# Editing a minibinder against an archaeal TfoX domain

The target is a TfoX N-terminal domain-containing protein from Archaea, with this sequence: MILDQRAISLADLGLAVDILSDVKAKKMFGANAFAHQNKVFCMVAKTGEMVFKFDVQEVYDRMVTDFEAKPWSPTKRSFGNWLELPKTYCDDQDIILEWAALAHGSI

The starting minibinder is: NDDEIFTKEEALNFVKILEERVEKIEKKLAKVPPRGKVRVLLAQIRFLLRQIRILLAEVKRRAKAGQVVQKVVKRILALYKKVHKLYREVKAN

Modelled complex:
């Protein structure tokens, strides 16, 4: 069940970041990540979820509130300023683009 | 190199998810007035969605026969990305 989820998530995230400036793809520990100015700001985890880093606290808090987003917790502990895009939005390209653009802009 | 082999269950789930995505896109297209340049873009998108549906049926057939699906899956995802890029042009007009 994982390869189908990763392939689709990567296509969806790739579409979103394709219109953002100065983005480089990177592979990291089974994840497909994207970086701007050498800082990774989003990725598809090896388990298929789309995750985004928001280094501006106001933006982070807004995404939590507006989307009921949860901190990304790959090891049962949350990871810094990383939020997982809830599954209910993963088929919405406009929301994926909004999240990617805000994470990219936080750099 | 992401040429990992899809299991039968993964291939069938891929088909299910993409069919839902295609249906959702078709519903969005039906709400768009077909004027000028947009009319041509809508026709292009509908053609690509039909090709995706044909290829999804092929993935299902190969998966049930225990055959490799990766090349067909890659083709589907390429068309899926093209659909979304064209849909962005629809929204810009």
């Amino acid at each position: 069940m994982i390869l189908d989820q990763r392939a689709i998530s990567l296509a969806d995230l790739g579409l979103a970041v394709d219109i953002l400036s100065d983005v480089k793809a990177k592979k990291m520990f089974g994840a497909n990540a994207f970086a701007h100015q050498n800082k990774v700001f989003c990725m598809v985890a090896k388990t298929g979820e789309m995750v985004f880093k928001f280094d501006v606290q106001e933006v982070y808090d807004r995404m939590v509130t507006d989307f009921e987003a949860k901190p990304w917790s790959p090891t049962k502990r949350s990871f810094g300023n990383w939020l997982e895009l809830p599954k209910t939005y993963c088929d919405d390209q406009d929301i994926i683009l909004e999240w990617a653009a805000l994470a990219h802009g936080s750099i | 190199n992401d040429d990992e082999i899809f299991t039968k269950e993964e291939a069938l789930n891929f088909v299910k998810i993409l069919e839902e995505r295609v249906e959702k896109i078709e519903k969005k297209l039906a709400k768009v007035p077909p004027r000028g340049k947009v009319r041509v873009l809508l026709a292009q998108i509908r053609f690509l969605l039909r090709q995706i549906r044909i290829l999804l049926a092929e993935v299902k057939r190969r998966a049930k026969a225990g055959q490799v699906v990766q090349k067909v899956v890659k083709r589907i995802l390429a068309l899926y990305k093209k659909v979304h890029k064209l849909y962005r042009e629809v929204k810009a007009n």

All structures and effects described here come from a structure prediction model rather than from experiments, so real binding may differ.

## 1. What does D3N/K81Q do to the starting design?

With D3N/K81Q, predicted affinity increases, and this design becomes the reference. Binder position 3, in the opening loop, has no lasting contact with the target before or after. In helix 3, glutamine 81 still lies against the target's A11 and L15, as lysine did, and adds a hydrogen bond to the backbone of A11. That bond is a plausible source of the gain, but the two edits arrive together and neither can take the credit alone.

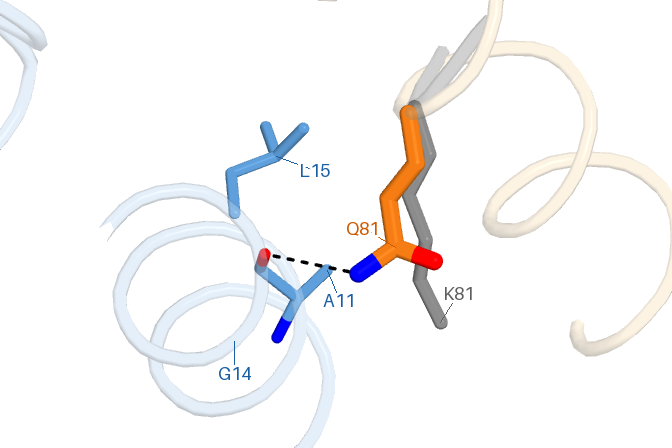
K81Q beside the target's A11, G14 and L15, with the old side chain in gray, the new one in orange and target residues in blue. In every panel, a dashed line is a polar contact in that particular model; a bond that most other predictions lack is treated as absent in the text.

## 2. How does E10R change the picture?

E10R makes predicted binding much weaker, so the reference stays. In helix 1, the binder's E10 hydrogen-bonds to the backbone of the target's M1, I2 and L3, and rests against M1, L3 and D4. Arginine keeps only a contact with L3.

The edit looks sensible on charge alone, because E10 sits close to the target's negative D4. But a carboxylate can accept hydrogen bonds from backbone NH groups and arginine cannot, which probably matters more here.

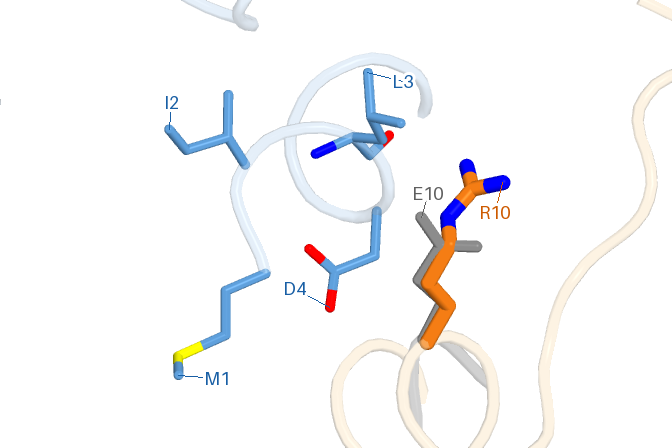
E10R with the target's M1, I2, L3 and D4.

## 3. What comes of I54A/K91R?

I54A/K91R scores above the reference and takes its place. Position 54, in the binder's helix 2, makes no steady contact with the target as either residue. Position 91, in helix 3, forms a salt bridge to the target's D94 as both lysine and arginine. Arginine's broad guanidinium group may pair better with the aspartate, but the contacts themselves don't explain the gain or show which edit supplies it.

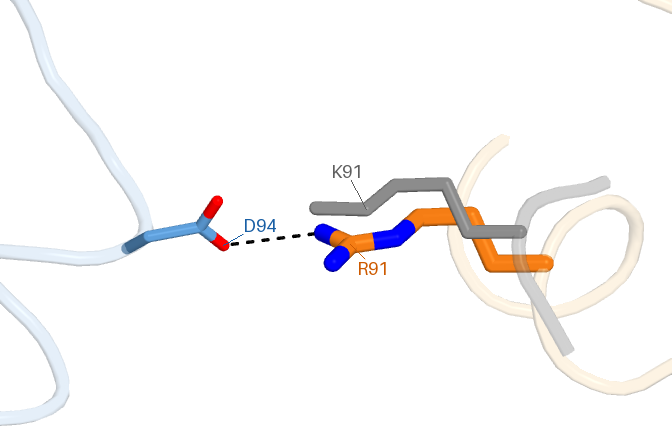
K91R next to the target's D94.

## 4. Where does E4L/E9D lead?

The modelled interaction gets far weaker with E4L/E9D, and both edits are dropped. The binder's E4, in the opening loop, touches the target's L3 and forms a salt bridge with its R6. Leucine keeps the L3 contact but has no charge to offer the arginine. In helix 1, shortening E9 to aspartate removes only a glancing contact with the target's M1. The lost salt bridge is the likelier cause, though it isn't tested separately.

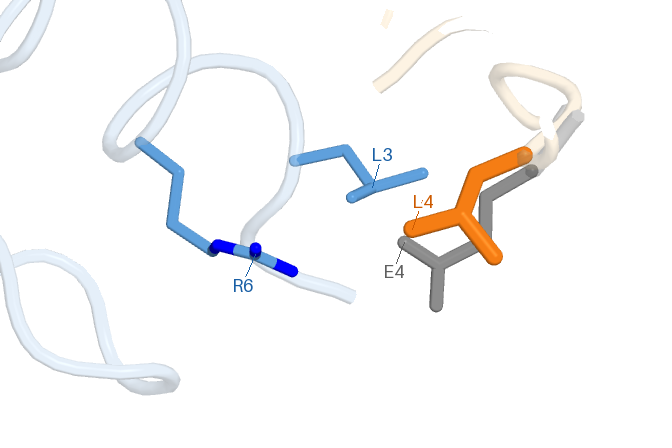
E4L alongside the target's L3 and R6.

## 5. What happens with L18I/K24Q?

Predicted affinity decreases sharply with L18I/K24Q, leaving the reference in place. Both positions are in the binder's helix 1. Isoleucine 18 meets the target's I8 just as leucine did, while glutamine 24 trades a salt bridge to the target's D91 for a neutral hydrogen bond. Farther away, the binder's E10 lets go of the target's M1, and its F6 loses the target's D4. The missing charge could be responsible, as could a shift in packing around the β-branched isoleucine.

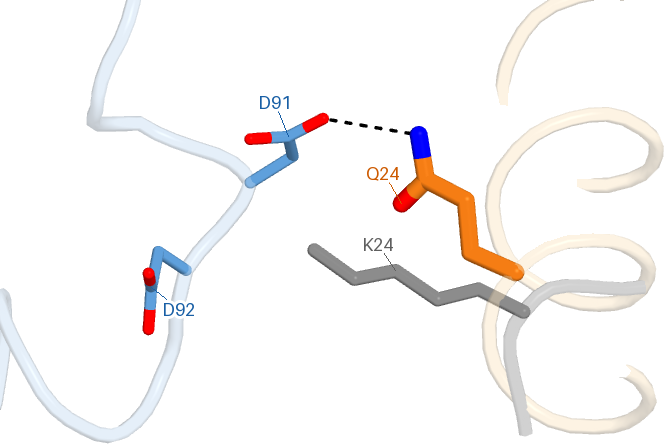
K24Q near the target's D91 and D92.

## 6. What is the effect of R91F?

R91F is predicted to be very harmful and is not kept. The binder's arginine pairs with the target's D94, whereas phenylalanine finds no lasting partner. With only one residue changed, the inference is fairly direct: this end of helix 3 benefits from a positive charge. Lysine and arginine both make the salt bridge, and an aromatic ring cannot.

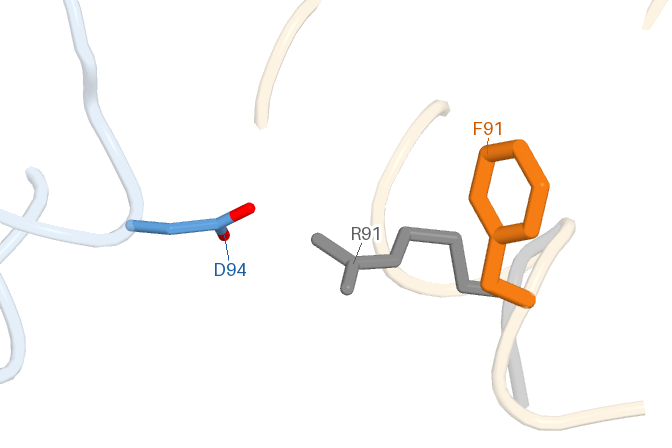
R91F and the target's D94.

## 7. How does R21L fare?

R21L scores far below the reference and is discarded. From helix 1, the binder's R21 forms a salt bridge with the target's D12 and leans against its D91. With leucine there, the model cannot place the binder with confidence, so there are no reliable new contacts to describe. A shorter, greasy side chain is presumably a poor match for these acidic neighbours.

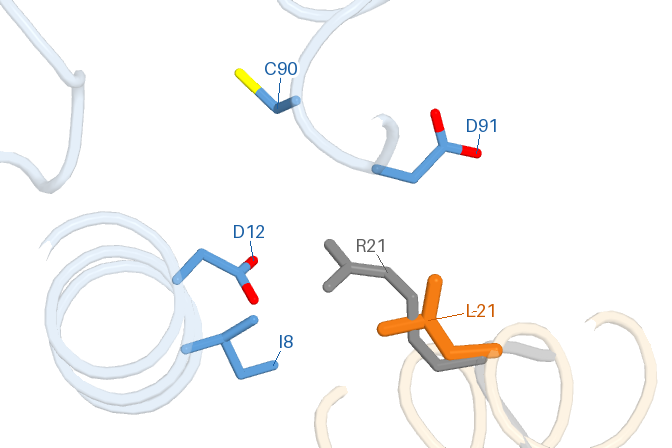
R21L, laid onto the earlier design's pose, with the target's I8, D12, C90 and D91.

## 8. What does F6W do?

Predicted binding is stronger with F6W, which joins the reference. In the binder's opening loop, phenylalanine covers the target's L3 and D4. Tryptophan keeps both and extends to the target's A7, whose small side chain leaves room for a larger ring. The extra buried surface probably accounts for the gain, which comes even though the binder's E10 gives up its hydrogen bond to the backbone of the target's M1.

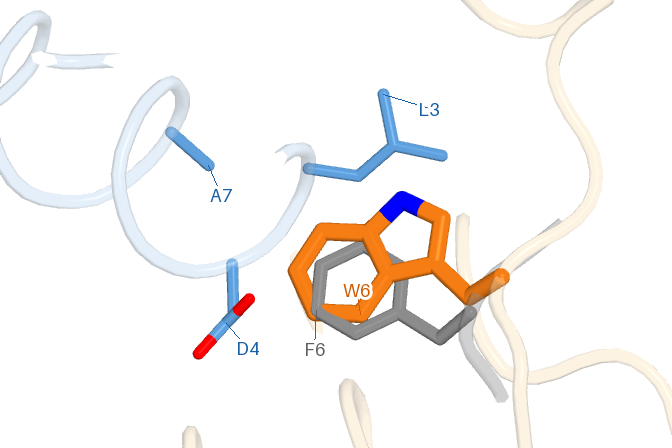
F6W against the target's L3, D4 and A7.

## 9. And what about Y80W?

With Y80W, the modelled interaction gets weaker, and tyrosine stays. The binder's Y80, in helix 3, lies against the target's A11 and D12 and hydrogen-bonds to D12. Tryptophan only grazes D12, and the binder's R21 also loses its contact with the target's D91. Tyrosine seems to suit this site because it combines a ring for packing with a hydroxyl placed to reach the carboxylate.

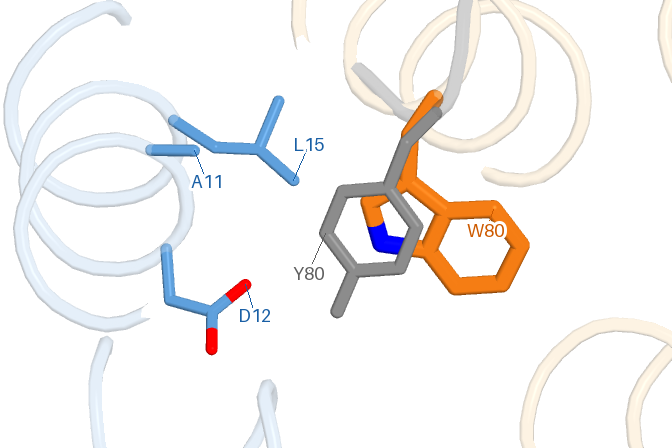
Y80W with the target's A11, D12 and L15.

## 10. What follows from E4K/E10Y?

E4K/E10Y brings a large decrease in predicted affinity, so neither edit carries forward. Lysine 4 loses both the target's L3 and the salt bridge to its R6, whose charge it now shares. Tyrosine 10 abandons the target's first few residues and instead hydrogen-bonds to its Q5 and the backbone of its R6. The binder's W6 comes away from the target's L3 and D4, and its N13 loses a hydrogen bond to D4. The target's N-terminal segment appears to be rearranged, and the new contacts don't compensate.

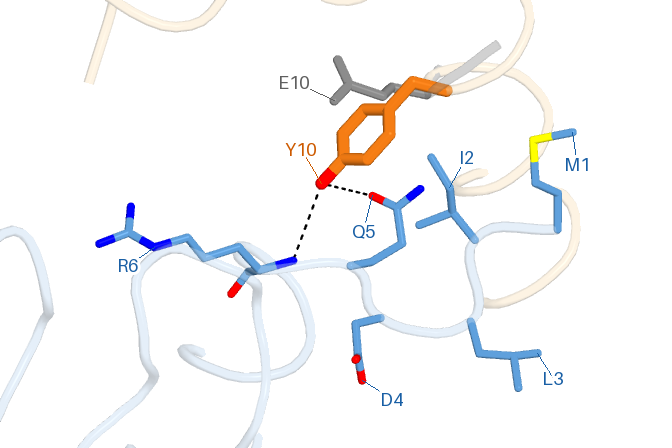
E10Y among the target's M1, I2, L3, D4, Q5 and R6.

## 11. How does E9W/Q81I compare?

E9W/Q81I is predicted to be harmless but scores about level with the reference, which is retained. Tryptophan 9 merely brushes the target's M1, where glutamate sat more closely. Isoleucine 81 still meets the target's A11 and L15, without the backbone hydrogen bond. Elsewhere, the binder's K24 gains a hydrogen bond to the backbone of the target's D91, and a few packing contacts come and go. Gains and losses may cancel, but the result suggests that the hydrogen bond from position 81 is not essential.

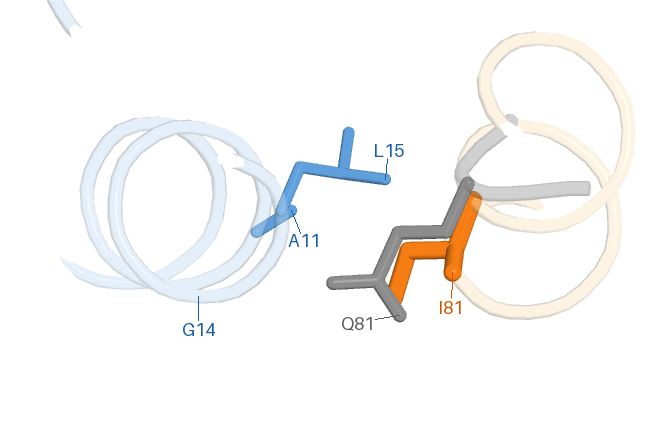
Q81I beside the target's A11, G14 and L15.

## 12. What does F14H/Y80K bring?

Predicted binding is far weaker with F14H/Y80K, and the pair is set aside. In the reference, F14 in the binder's helix 1 sits against the target's I8, while Y80 engages the target's A11 and D12. The variant yields no trustworthy arrangement of the complex. Making both positions more polar probably strips hydrophobic surface from the middle of the interface, though the blame can't be divided between them.

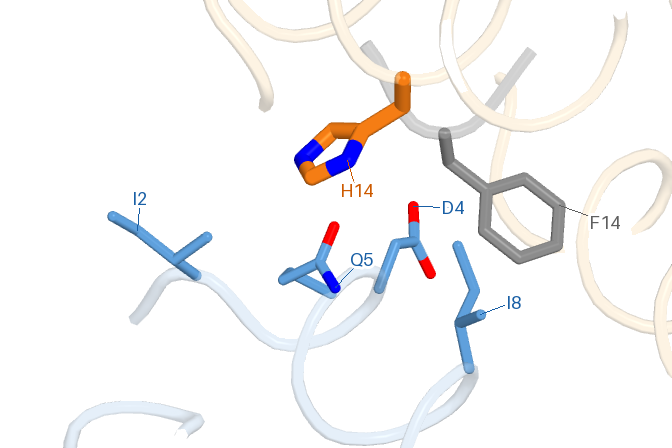
F14H with the target's I2, D4, Q5 and I8.

## 13. What happens with I5Y/F14L?

I5Y/F14L scores well below the reference and goes no further. Binder position 5, in the opening loop, only skims the target's L3 with either side chain. Leucine 14 keeps the contact with the target's I8 and adds its D4, while the binder's N13 loses the target's M1. These small changes don't explain so large a drop. Leucine may fill the space less well than phenylalanine, but I5Y could also contribute.

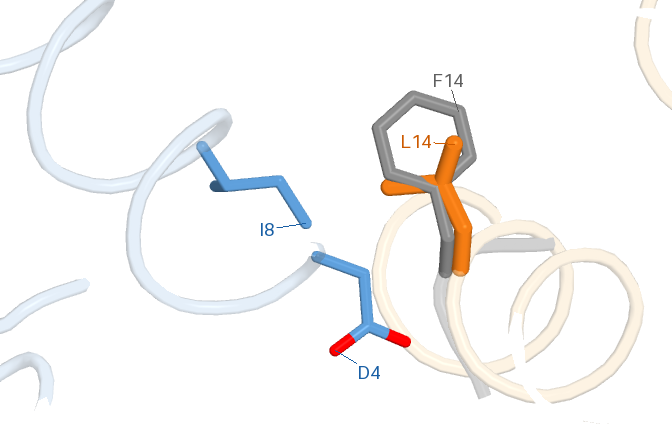
F14L next to the target's D4 and I8.

## 14. Where does W6F/Q81M land?

Predicted affinity decreases with W6F/Q81M, so the reference holds. Returning binder position 6 to phenylalanine gives up the target's A7. Methionine 81 keeps the target's A11 and L15 but loses the backbone hydrogen bond, and the binder's L77 slips off A11. Since design 8 favors tryptophan over phenylalanine in isolation, the reversal could explain the decrease without any cost from methionine.

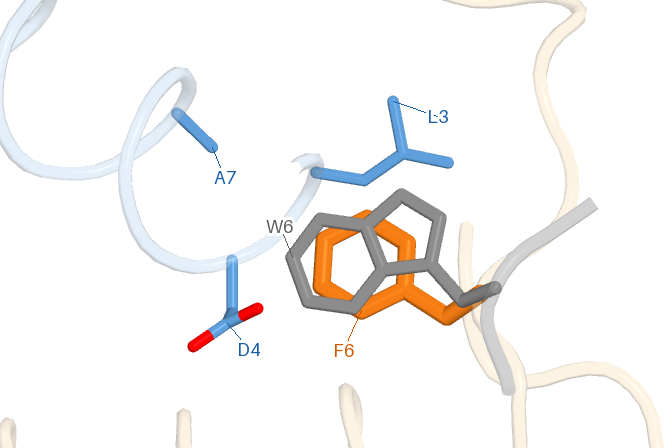
W6F with the target's L3, D4 and A7.

## 15. How does E10Y/L77V turn out?

The modelled interaction gets much weaker with E10Y/L77V, and the reference is unchanged. As in design 10, tyrosine 10 moves to the target's Q5 and R6, and the binder's W6 loses the target's L3 and D4. That shift recurs with the binder's E4 left intact, which points to E10Y as its cause. In helix 3, the binder's L77 spans the target's A7 and A11, but the shorter valine hardly reaches A11 and may add to the loss.

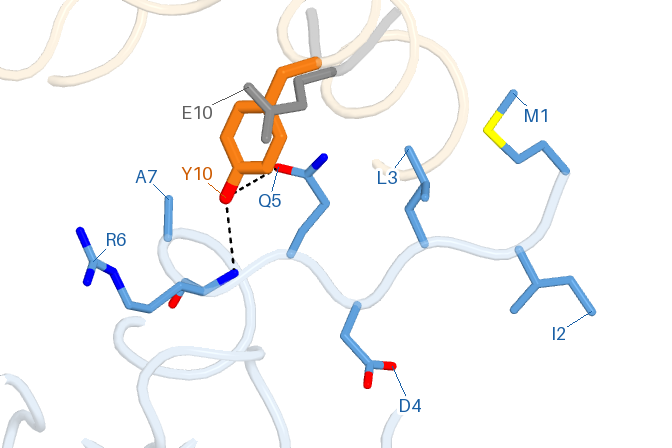
E10Y near the target's M1, I2, L3, D4, Q5, R6 and A7.

## 16. What does L77F do?

L77F is predicted to be strongly harmful, so leucine remains. Phenylalanine keeps the target's A7 and A11 and even adds its I8, but neighbours in the binder's helix 3 are disturbed. Y80 loses its packing against the target's D12 and picks up L15, while Q81 loses A11 altogether, hydrogen bond included. The ring probably wedges the helix out of position, so an extra contact at one residue comes at the expense of others.

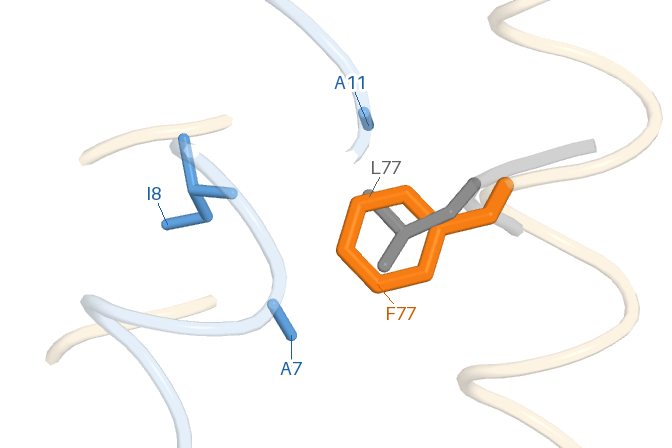
L77F against the target's A7, I8 and A11.

## 17. What comes of E9V/Q81L?

E9V/Q81L scores below the reference and is not adopted. Valine 9 still touches the target's M1. Leucine 81 stays with the target's A11 and L15 but makes no hydrogen bond, and the binder's L77 and H84 lose the target's A11 and Q93, respectively. Design 11 has these same losses without a drop, so the contacts don't explain the difference. Valine's modest helix propensity is one possibility.

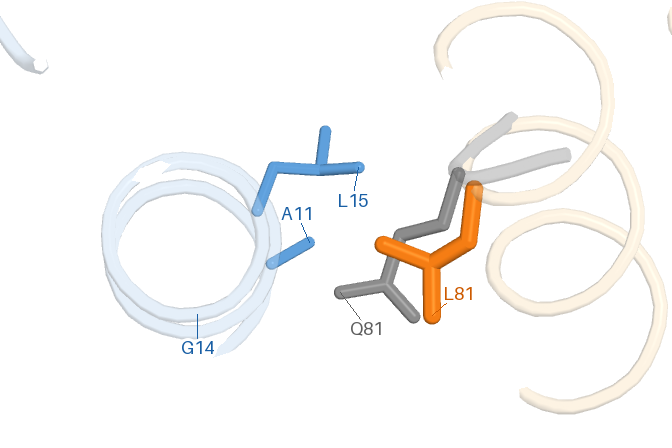
Q81L beside the target's A11, G14 and L15.

## 18. How does R21Y fare?

With R21Y, predicted binding is much weaker, and arginine stays. Tyrosine can donate a hydrogen bond, but it cannot replace the binder's salt bridge to the target's D12, and the model again fails to settle on a dependable pose. Together with R21L, this suggests that the site by the target's D12 and D91 needs a long, positively charged side chain.

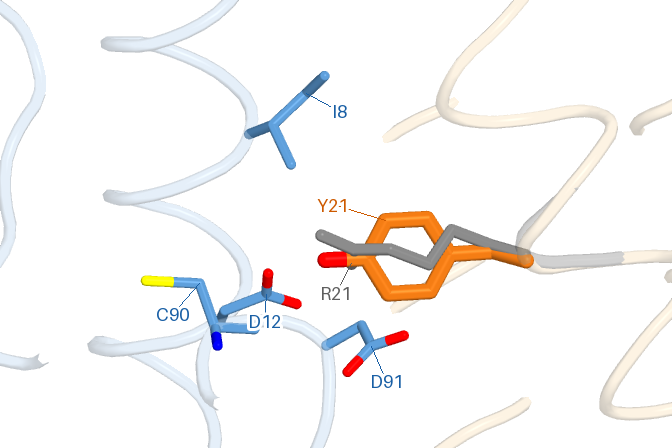
R21Y, laid onto the earlier design's pose, with the target's I8, D12, C90 and D91.

## What does this target want from a binder?

The best design overall is design 8, which carries D3N/F6W/I54A/K81Q/K91R. It scores far above the starting binder, and its predicted interface is confident.

Its sequence is: NDNEIWTKEEALNFVKILEERVEKIEKKLAKVPPRGKVRVLLAQIRFLLRQIRALLAEVKRRAKAGQVVQKVVKRILALYQKVHKLYREVRAN

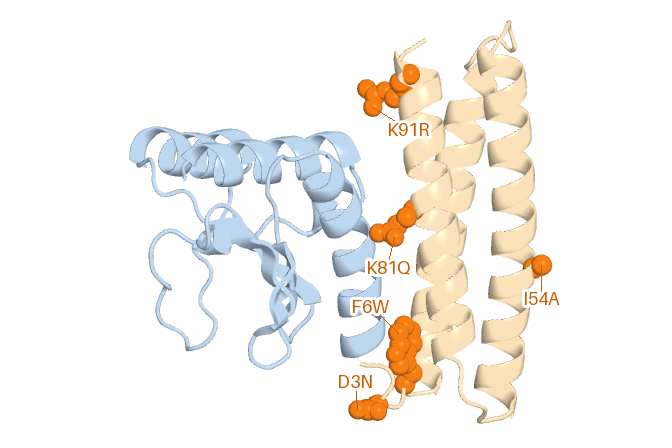
The whole final complex, with the target in pale blue, the binder in pale orange and side chains that differ from the start as orange spheres.

The predictions favor positive binder side chains facing the target's aspartates: R21 for D12 and R91 for D94, each supported by single edits, and probably K24 for D91. At the target's N-terminal end they favor glutamates, with the binder's E10 holding the backbone of I2 and L3, and probably its E4 pairing with R6.

Between these charged ends, they favor closely fitted hydrophobic side chains along the target's helix. The binder's W6 covers L3, D4 and A7, its F14 and L18 meet I8, and its L77 spans A7 and A11. The binder's Y80 adds both a ring and a hydrogen bond at the target's D12. Binder positions 9 and 81 look more flexible, although no replacement tried there beats E9 with Q81.

The predictions argue against removing the salt bridges, replacing the binder's E10 just because it sits near another acid, or making positions 14 and 80 polar together. Extra bulk is favored at binder position 6, where there seems to be room, and is best avoided at 77 and 80, where it disrupts existing contacts.